Student: The target is an RrF2 family transcriptional regulator: MLITKEIDYSLRMLSALASGEQMTMGDICSHEWVPQQFGYKILKKLAKAGMVDITRGNGGGCRICCDLGQVTLYELVQAMGSETRISACMEAGYKCSRRQQNHNCCVIHNNLTDIQRVLEDELKKHTLGGLIGI

The starting binder is: SGSDYGEANNEVYDVLDEMFDEKEYTEEMAELIDGAFDHLEIAYRYYKRIEKIAKSGKGKSKEGKAERKAIRKKMRAQVKIIRALLKRLKALQ

Structure prediction before any mutation:
Amino acid sequence: MLITKEIDYSLRMLSALASGEQMTMGDICSHEWVPQQFGYKILKKLAKAGMVDITRGNGGGCRICCDLGQVTLYELVQAMGSETRISACMEAGYKCSRRQQNHNCCVIHNNLTDIQRVLEDELKKHTLGGLIGI
Amino acid sequence: SGSDYGEANNEVYDVLDEMFDEKEYTEEMAELIDGAFDHLEIAYRYYKRIEKIAKSGKGKSKEGKAERKAIRKKMRAQVKIIRALLKRLKALQ
């Protein structure tokens, strides 16, 4: 699924952080109705992607550290590790009997590749700020 | 130097970082994680109250010091619960 529960929760959590105010993970999850075990994993992935900053210790908390007006849905989908391929034949190393029998030429594969590119381009058009309504 | 809250915050994240690669938590793991974060939030709120009193006009008074000490005791009780939950969580790995 392209827009997973994890993507949905991540958009909600970024919405809570959009003001730039530092919040605890628990406060974010309570505010946005996100289960805390999902919230933790999402925050780690967002931090790895440079979208939030997680501070440990006494001054601990979470704060936005990206420009939501510039970061795209495509980048969020990549950060969450979500599947973007519309078909198994988009995978590198996929063994397709039809392509193998036709000298690796497949009109279906080629047309699906074009559709895949349109999907990815569309994901890149939408900023996270636009999706959250800021 | 850190406070008991700051130490507990680090400990929660350290334990969960060790579990980061789990695809899906069991129901028991999820309940322990949820409990750890719930008590961490309570500890955080006690920590912030201590900090607010310390910075106020009452911060150096006998009453302010007594109030902070009472709240610190409550905060430490939350930290003890967090550590017990983390021990149980580690045992499930």

All structures and outcomes here are computed, with no experiment behind them.

The first design changes E to D at position 41. The binder's E41 hydrogen-bonds to target T24 and lies near the like-charged D27. Is this deleterious to binding?

Tutor: Yes, it is predicted to be deleterious. D41 only grazes target G26 and Q36, and is probably too short to reach T24. The starting binder remains our template, the best design so far.

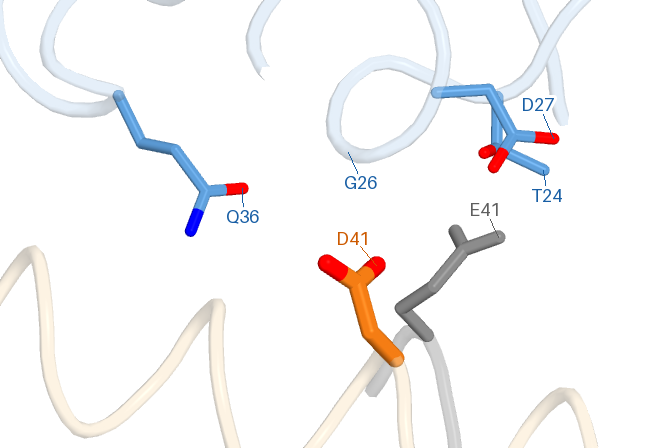
E to D at position 41, with the old side chain gray, the new one orange and target T24, G26, D27 and Q36 blue. In every panel, a dashed line is a polar contact in that particular model; the text goes by what most predictions agree on, which may be fewer bonds.

Student: G2, in the binder's opening loop, just brushes target N58. G to N at position 2 would impair recognition. True?

Tutor: Not true; predicted recognition improves. N2 rests against N58 and hydrogen-bonds to its backbone, while binder S1 and N10 gain bonds to the same target loop, which likely secures this end. This becomes the template.

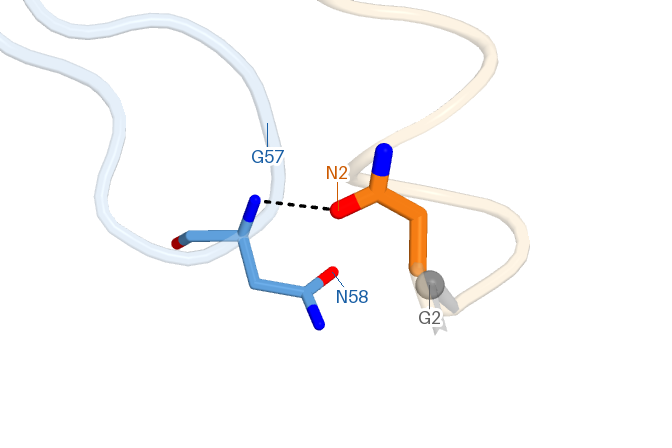
G to N at position 2, beside target G57 and N58.

Student: Next come N to T at position 9 and K to P at position 23. N9, in helix 1, bonds to target G57's backbone; loop residue K23 skims target K41. What is the expected outcome?

Tutor: Likely improved, and both mutations join the template. T9 loses the hydrogen bond and P23 has no lasting target contact, so the contacts don't explain the gain.

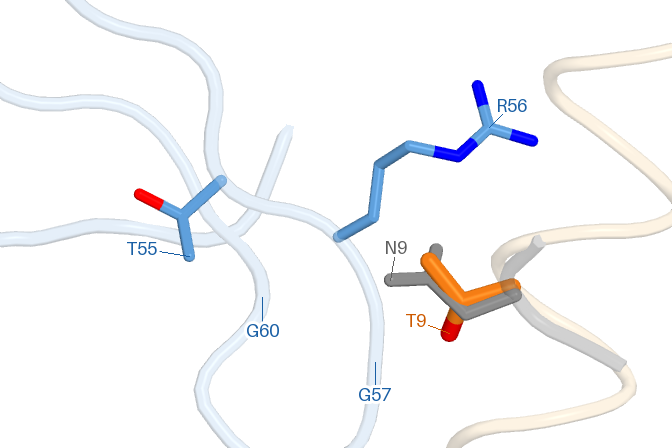
N to T at position 9, near target R56 and G57.

Student: Y47, in helix 2, lies against target N58. Up, down or flat: how does Y to Q at position 47 affect binding?

Tutor: Down, in the prediction. Q47 adds a hydrogen bond to N58, but binder S1, S3 and G6 lose their backbone bonds to it. The tyrosine may hold N58 in place for those partners.

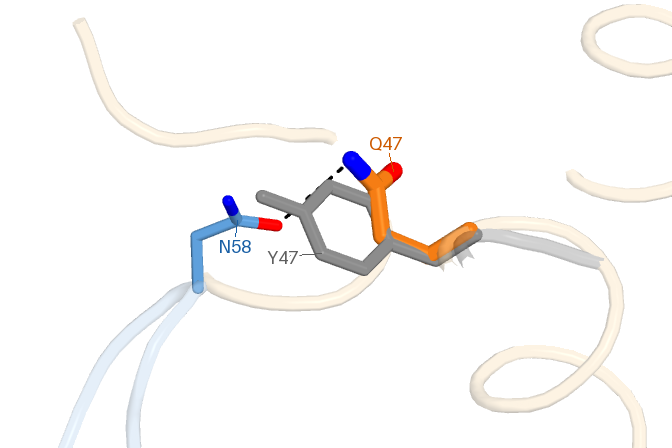
Y to Q at position 47, with target N58.

Student: Take P to Q at position 23, currently clear of the target, with Y to L at position 47, replacing the ring against target N58. Is that deleterious?

Tutor: Yes, predicted binding falls sharply. Q23's backbone bonds to target K41 and L47 still meets N58, but binder S1, N2 and N10 lose bonds to the loop carrying N58. That loosening may be the cost, though neither mutation can be singled out.

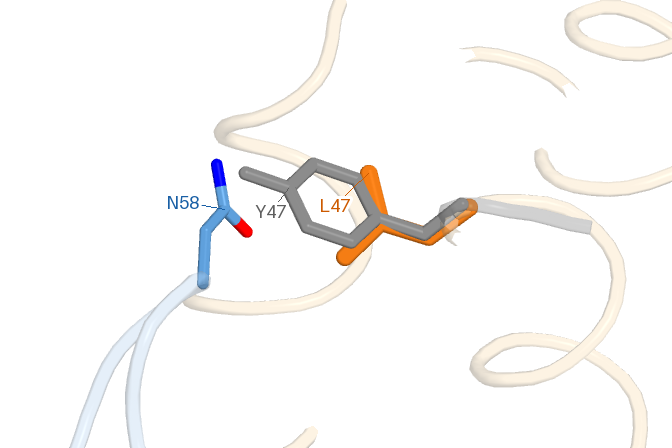
Y to L at position 47, with target N58.

Student: L16, in helix 1, leans on target Y40. L to W at position 16 would impair recognition. True?

Tutor: True, modelled recognition is severely impaired. No reliable bound arrangement emerges, so there are no new contacts to read. The space beside Y40 may suit leucine's particular shape.

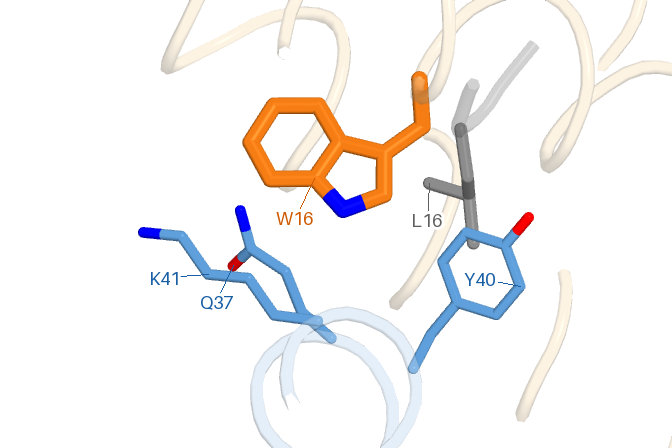
L to W at position 16, near target Q37, Y40 and K41.

Student: What should I expect from L to F at position 16 with E to F at position 41? The old residues contact target Y40 and T24, respectively.

Tutor: Binding is expected to be far below the template's. The binder cannot be placed with confidence. Either ring might crowd the interface, but their effects aren't separable.

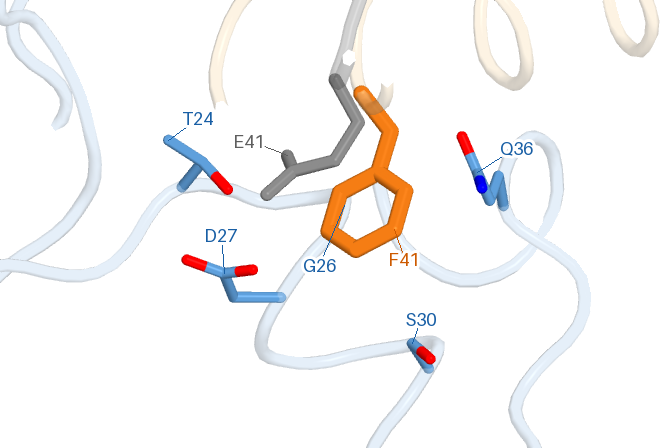
E to F at position 41, near target T24, D27 and Q36.

Student: Binder G6 and E22 make backbone hydrogen bonds to target N58 and K41, respectively. Up, down or flat for G to Q at position 6 with E to W at position 22?

Tutor: Far down, as computed, with no trustworthy placement on the target. Glycine may let helix 1 approach N58 closely, though the tryptophan could equally be responsible.

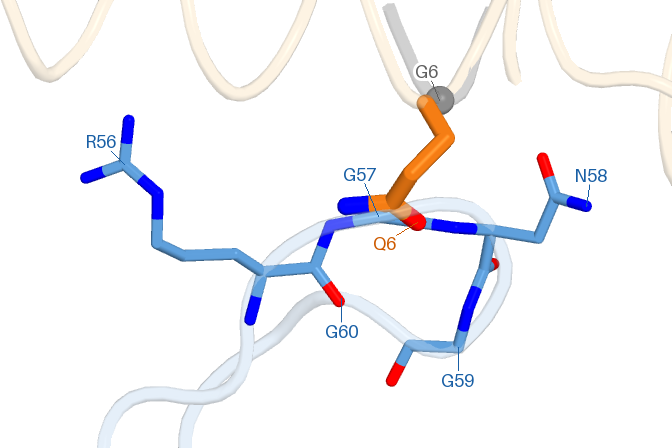
G to Q at position 6, laid onto the template's pose beside target R56, G57 and N58.

Student: Is L to I at position 16, again replacing the leucine against target Y40, deleterious?

Tutor: Yes, the predicted loss is large. I16 still touches Y40, but binder F20 loses its backbone bond to target K41, and D34 trades a bond to target Q36 for one to Q37. Isoleucine matches leucine in size, so its branching nearer the backbone may disturb the fit.

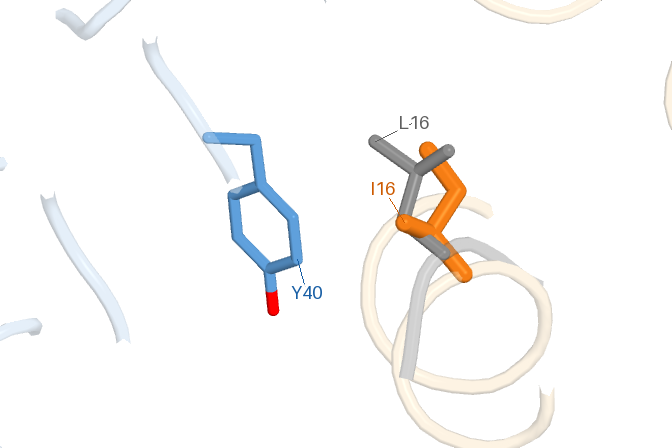
L to I at position 16, with target Y40.

Student: D17, in helix 1, touches and hydrogen-bonds to target Y40, and forms salt bridges with K44 and R56. D to E at position 17 would impair recognition. True?

Tutor: True, and the predicted drop is steep. E17 keeps the Y40 bond and K44 bridge but loses R56, and binder F37 comes away from Y40. The charge is unchanged, so the extra length probably misplaces the carboxylate.

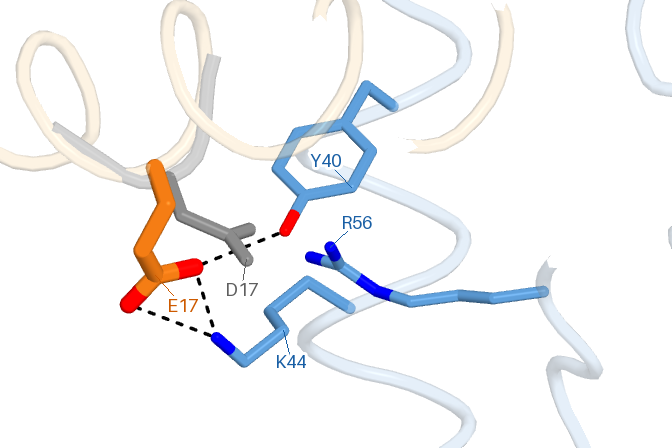
D to E at position 17, among target Y40, K44 and R56.

Student: Now F to L at position 20 and M to Q at position 29. F20, in helix 1, contacts target K41, K44 and K45; M29, in helix 2, has no stable target partner. How does this design compare?

Tutor: Likely improved over the template, and both mutations carry forward. L20 gives up K45 and a backbone bond to K41 but nestles among Y40, K41 and K44, while Q29 stays off the target. Leucine may fit this patch better, although Q29 could contribute indirectly.

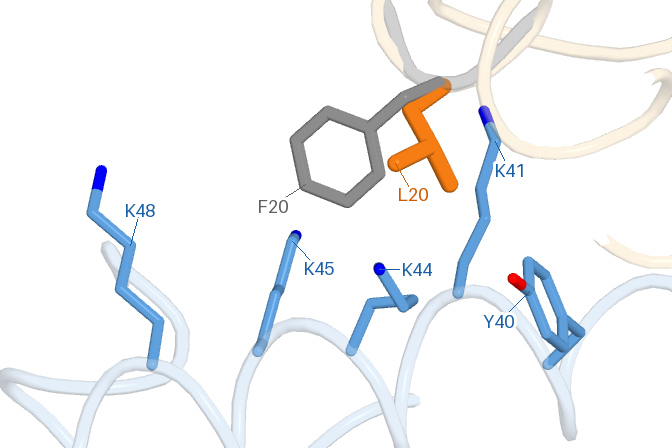
F to L at position 20, near target Y40, K41, K44 and K45.

Student: Up, down or flat for E to P at position 41, where the glutamate bonds to target T24?

Tutor: Sharply down, by prediction. P41 sits against target G26 and D27 without the T24 bond, and binder D34 loses a bond to Q36. Proline lacks a polar tip and may also distort helix 2.

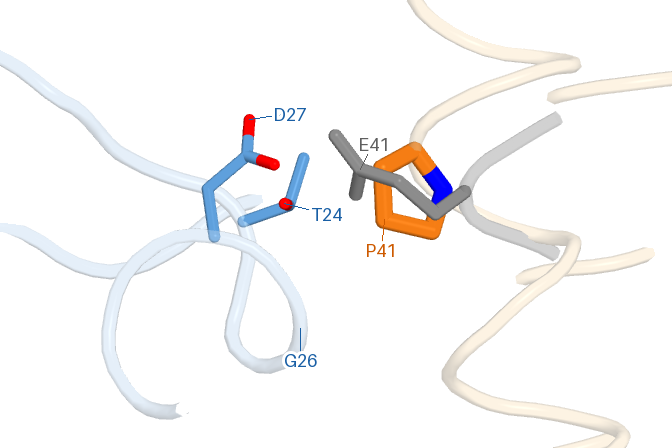
E to P at position 41, near target T24, G26 and D27.

Student: Binder D17 ties together target Y40, K44 and R56, and binder D38 hydrogen-bonds to Q36. Is D to I at position 17 with D to Y at position 38 deleterious?

Tutor: Yes, strongly so in the model. The binder shifts, with I17 only brushing target I54, T55 and R56, and Y38 lying against Q37. Contacts with target N58 also break. Removing both polar anchors plausibly lets the helices slide.

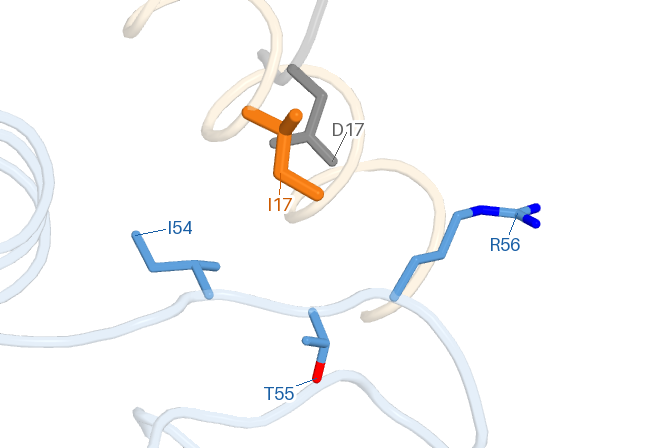
D to I at position 17, with the old binder laid onto the new pose near target I54, T55 and R56.

Student: Y13, in helix 1, rests on target Y40, I54 and R56, and binder Y47 on N58. Y to D at position 13 with Y to W at position 47 would impair recognition. True?

Tutor: True, predicted recognition suffers greatly. D13 bonds to Y40 and forms salt bridges with target K44 and R56, and W47 covers N58 and G59. However, binder D17 loses its R56 bridge. The two aspartates may compete, and new polar contacts need not repay a lost ring. W47's share is unclear.

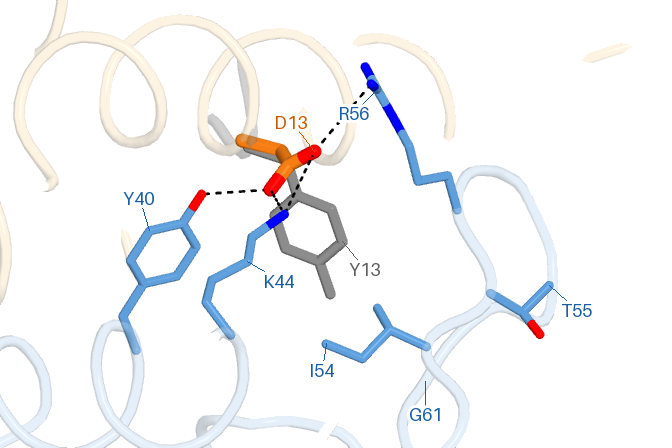
Y to D at position 13, among target Y40, K44, I54 and R56.

Student: What is expected of Y to V at position 13 alone, on that same patch of target Y40, I54 and R56?

Tutor: Likely much impaired relative to the template. V13 keeps Y40 and R56 but misses I54, and binder D17 again loses its R56 bridge. This suggests that the large ring both fills the patch and positions the arginine.

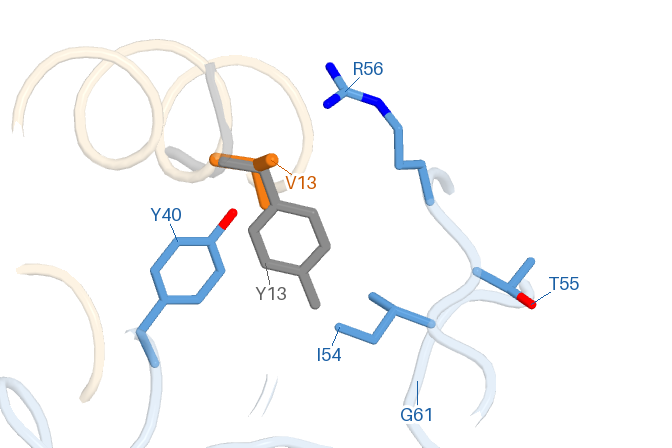
Y to V at position 13, among target Y40, I54 and R56.

Student: Up, down or flat for D to E at position 17 with Y to N at position 47? The aspartate bridges target K44 and R56, and the tyrosine flanks N58.

Tutor: Down, as modelled. E17 again misses R56. Binder N47 and E51 hydrogen-bond to N58, while S3 loses its backbone bond there. Either mutation may contribute, and the added bonds apparently don't compensate.

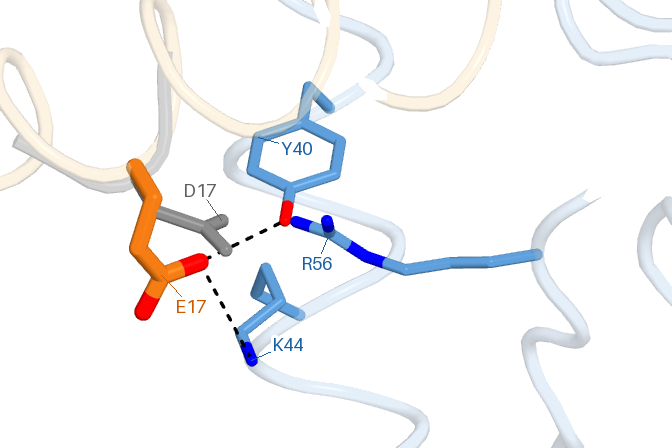
D to E at position 17, beside target Y40, K44 and R56.

Student: Y25, in the binder's connecting loop, touches target Q37, and F37, in helix 2, sits among target M25, Q36 and Y40. Is Y to D at position 25 with F to Y at position 37 deleterious?

Tutor: Yes, it is predicted to be highly deleterious, and no dependable complex appears. Losing the ring at 25 or burying a hydroxyl at 37 could be the cause.

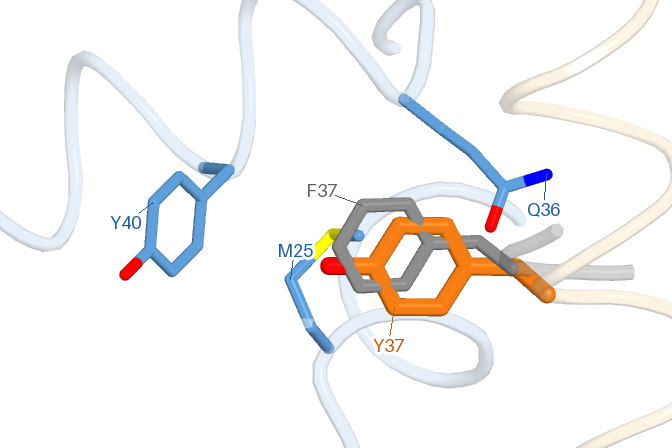
F to Y at position 37, near target M25, Q36 and Y40.

Student: Binder Y25 meets target Q37, and binder D38 bonds to Q36. Y to L at position 25 with D to N at position 38 would impair recognition. True?

Tutor: True, recognition is expected to weaken. Yet L25 still meets Q37 and N38 still bonds to Q36, so the contacts offer no clear reason.

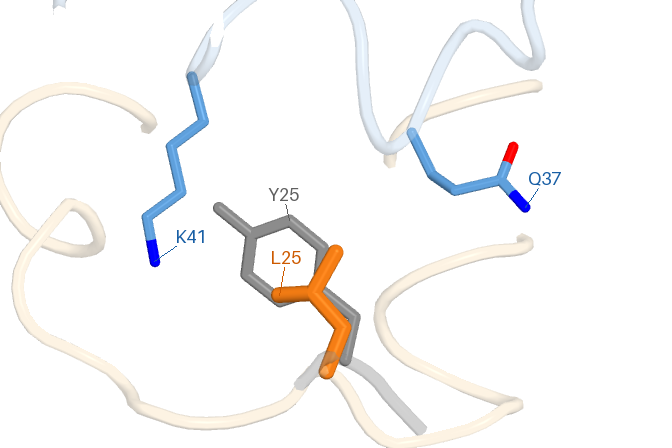
Y to L at position 25, near target Q37 and K41.

Student: N10, in helix 1, lies along target R56, bonding to it and to G57's backbone. What is the expected outcome of N to W at position 10?

Tutor: Likely far worse than the template. W10 keeps the G57 bond and spreads over target I54 through G57, but the binder moves, and its N2 and S3 lose their bonds to N58. Accommodating the bulky ring seems to pull the opening loop away.

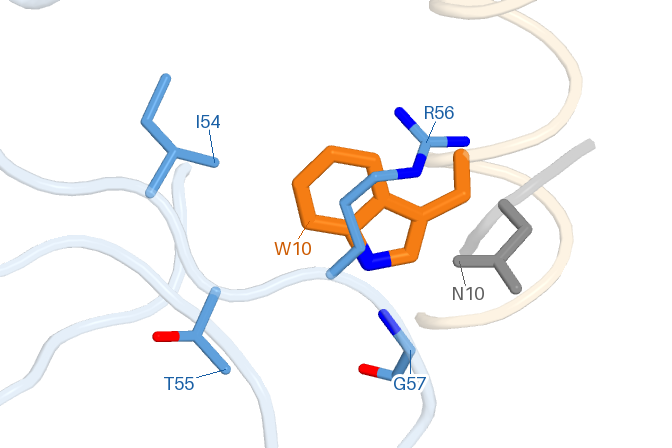
N to W at position 10, along target I54, T55, R56 and G57.

Student: Which design is best overall?

Tutor: The one with G to N at position 2, N to T at position 9, F to L at position 20, K to P at position 23 and M to Q at position 29. It is predicted to bind far better than the start, with a confidently modelled interface.

Its sequence is: SNSDYGEATNEVYDVLDEMLDEPEYTEEQAELIDGAFDHLEIAYRYYKRIEKIAKSGKGKSKEGKAERKAIRKKMRAQVKIIRALLKRLKALQ

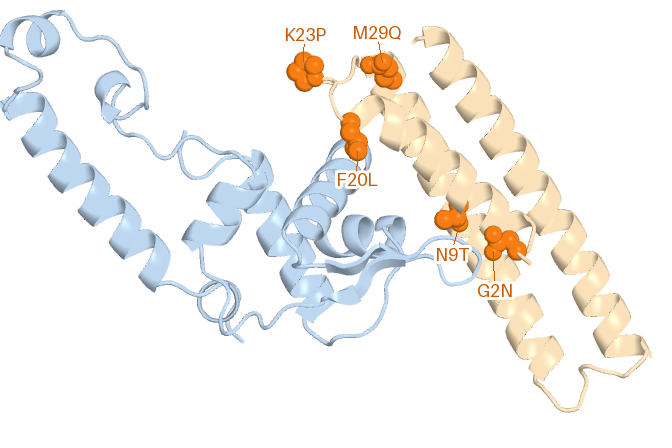
The final complex, with the target pale blue, the binder pale orange and side chains that differ from the start as orange spheres.

Student: So what does this target want from a binder?

Tutor: The predictions favor a web of hydrogen bonds to the target loop from R56 to N58, supplied by binder S1, N2, S3, G6 and N10, with Y47 alongside. Around target Y40, they favor an aromatic ring at 13, leucine at 16 and a short acid at 17 that reaches both K44 and R56. Binder L20 and F37 complete that patch, though neither is tested alone. Along helix 2, the best design keeps D34 and D38 on target Q36, and a glutamate at 41 long enough to reach T24.

They disfavor added bulk at 10 or 16, small replacements for the tyrosines at 13 and 47, and proline at 41. Even conservative swaps at 16, 17 and 41 lower predicted binding, and a new contact seldom pays when it displaces the bonds around it.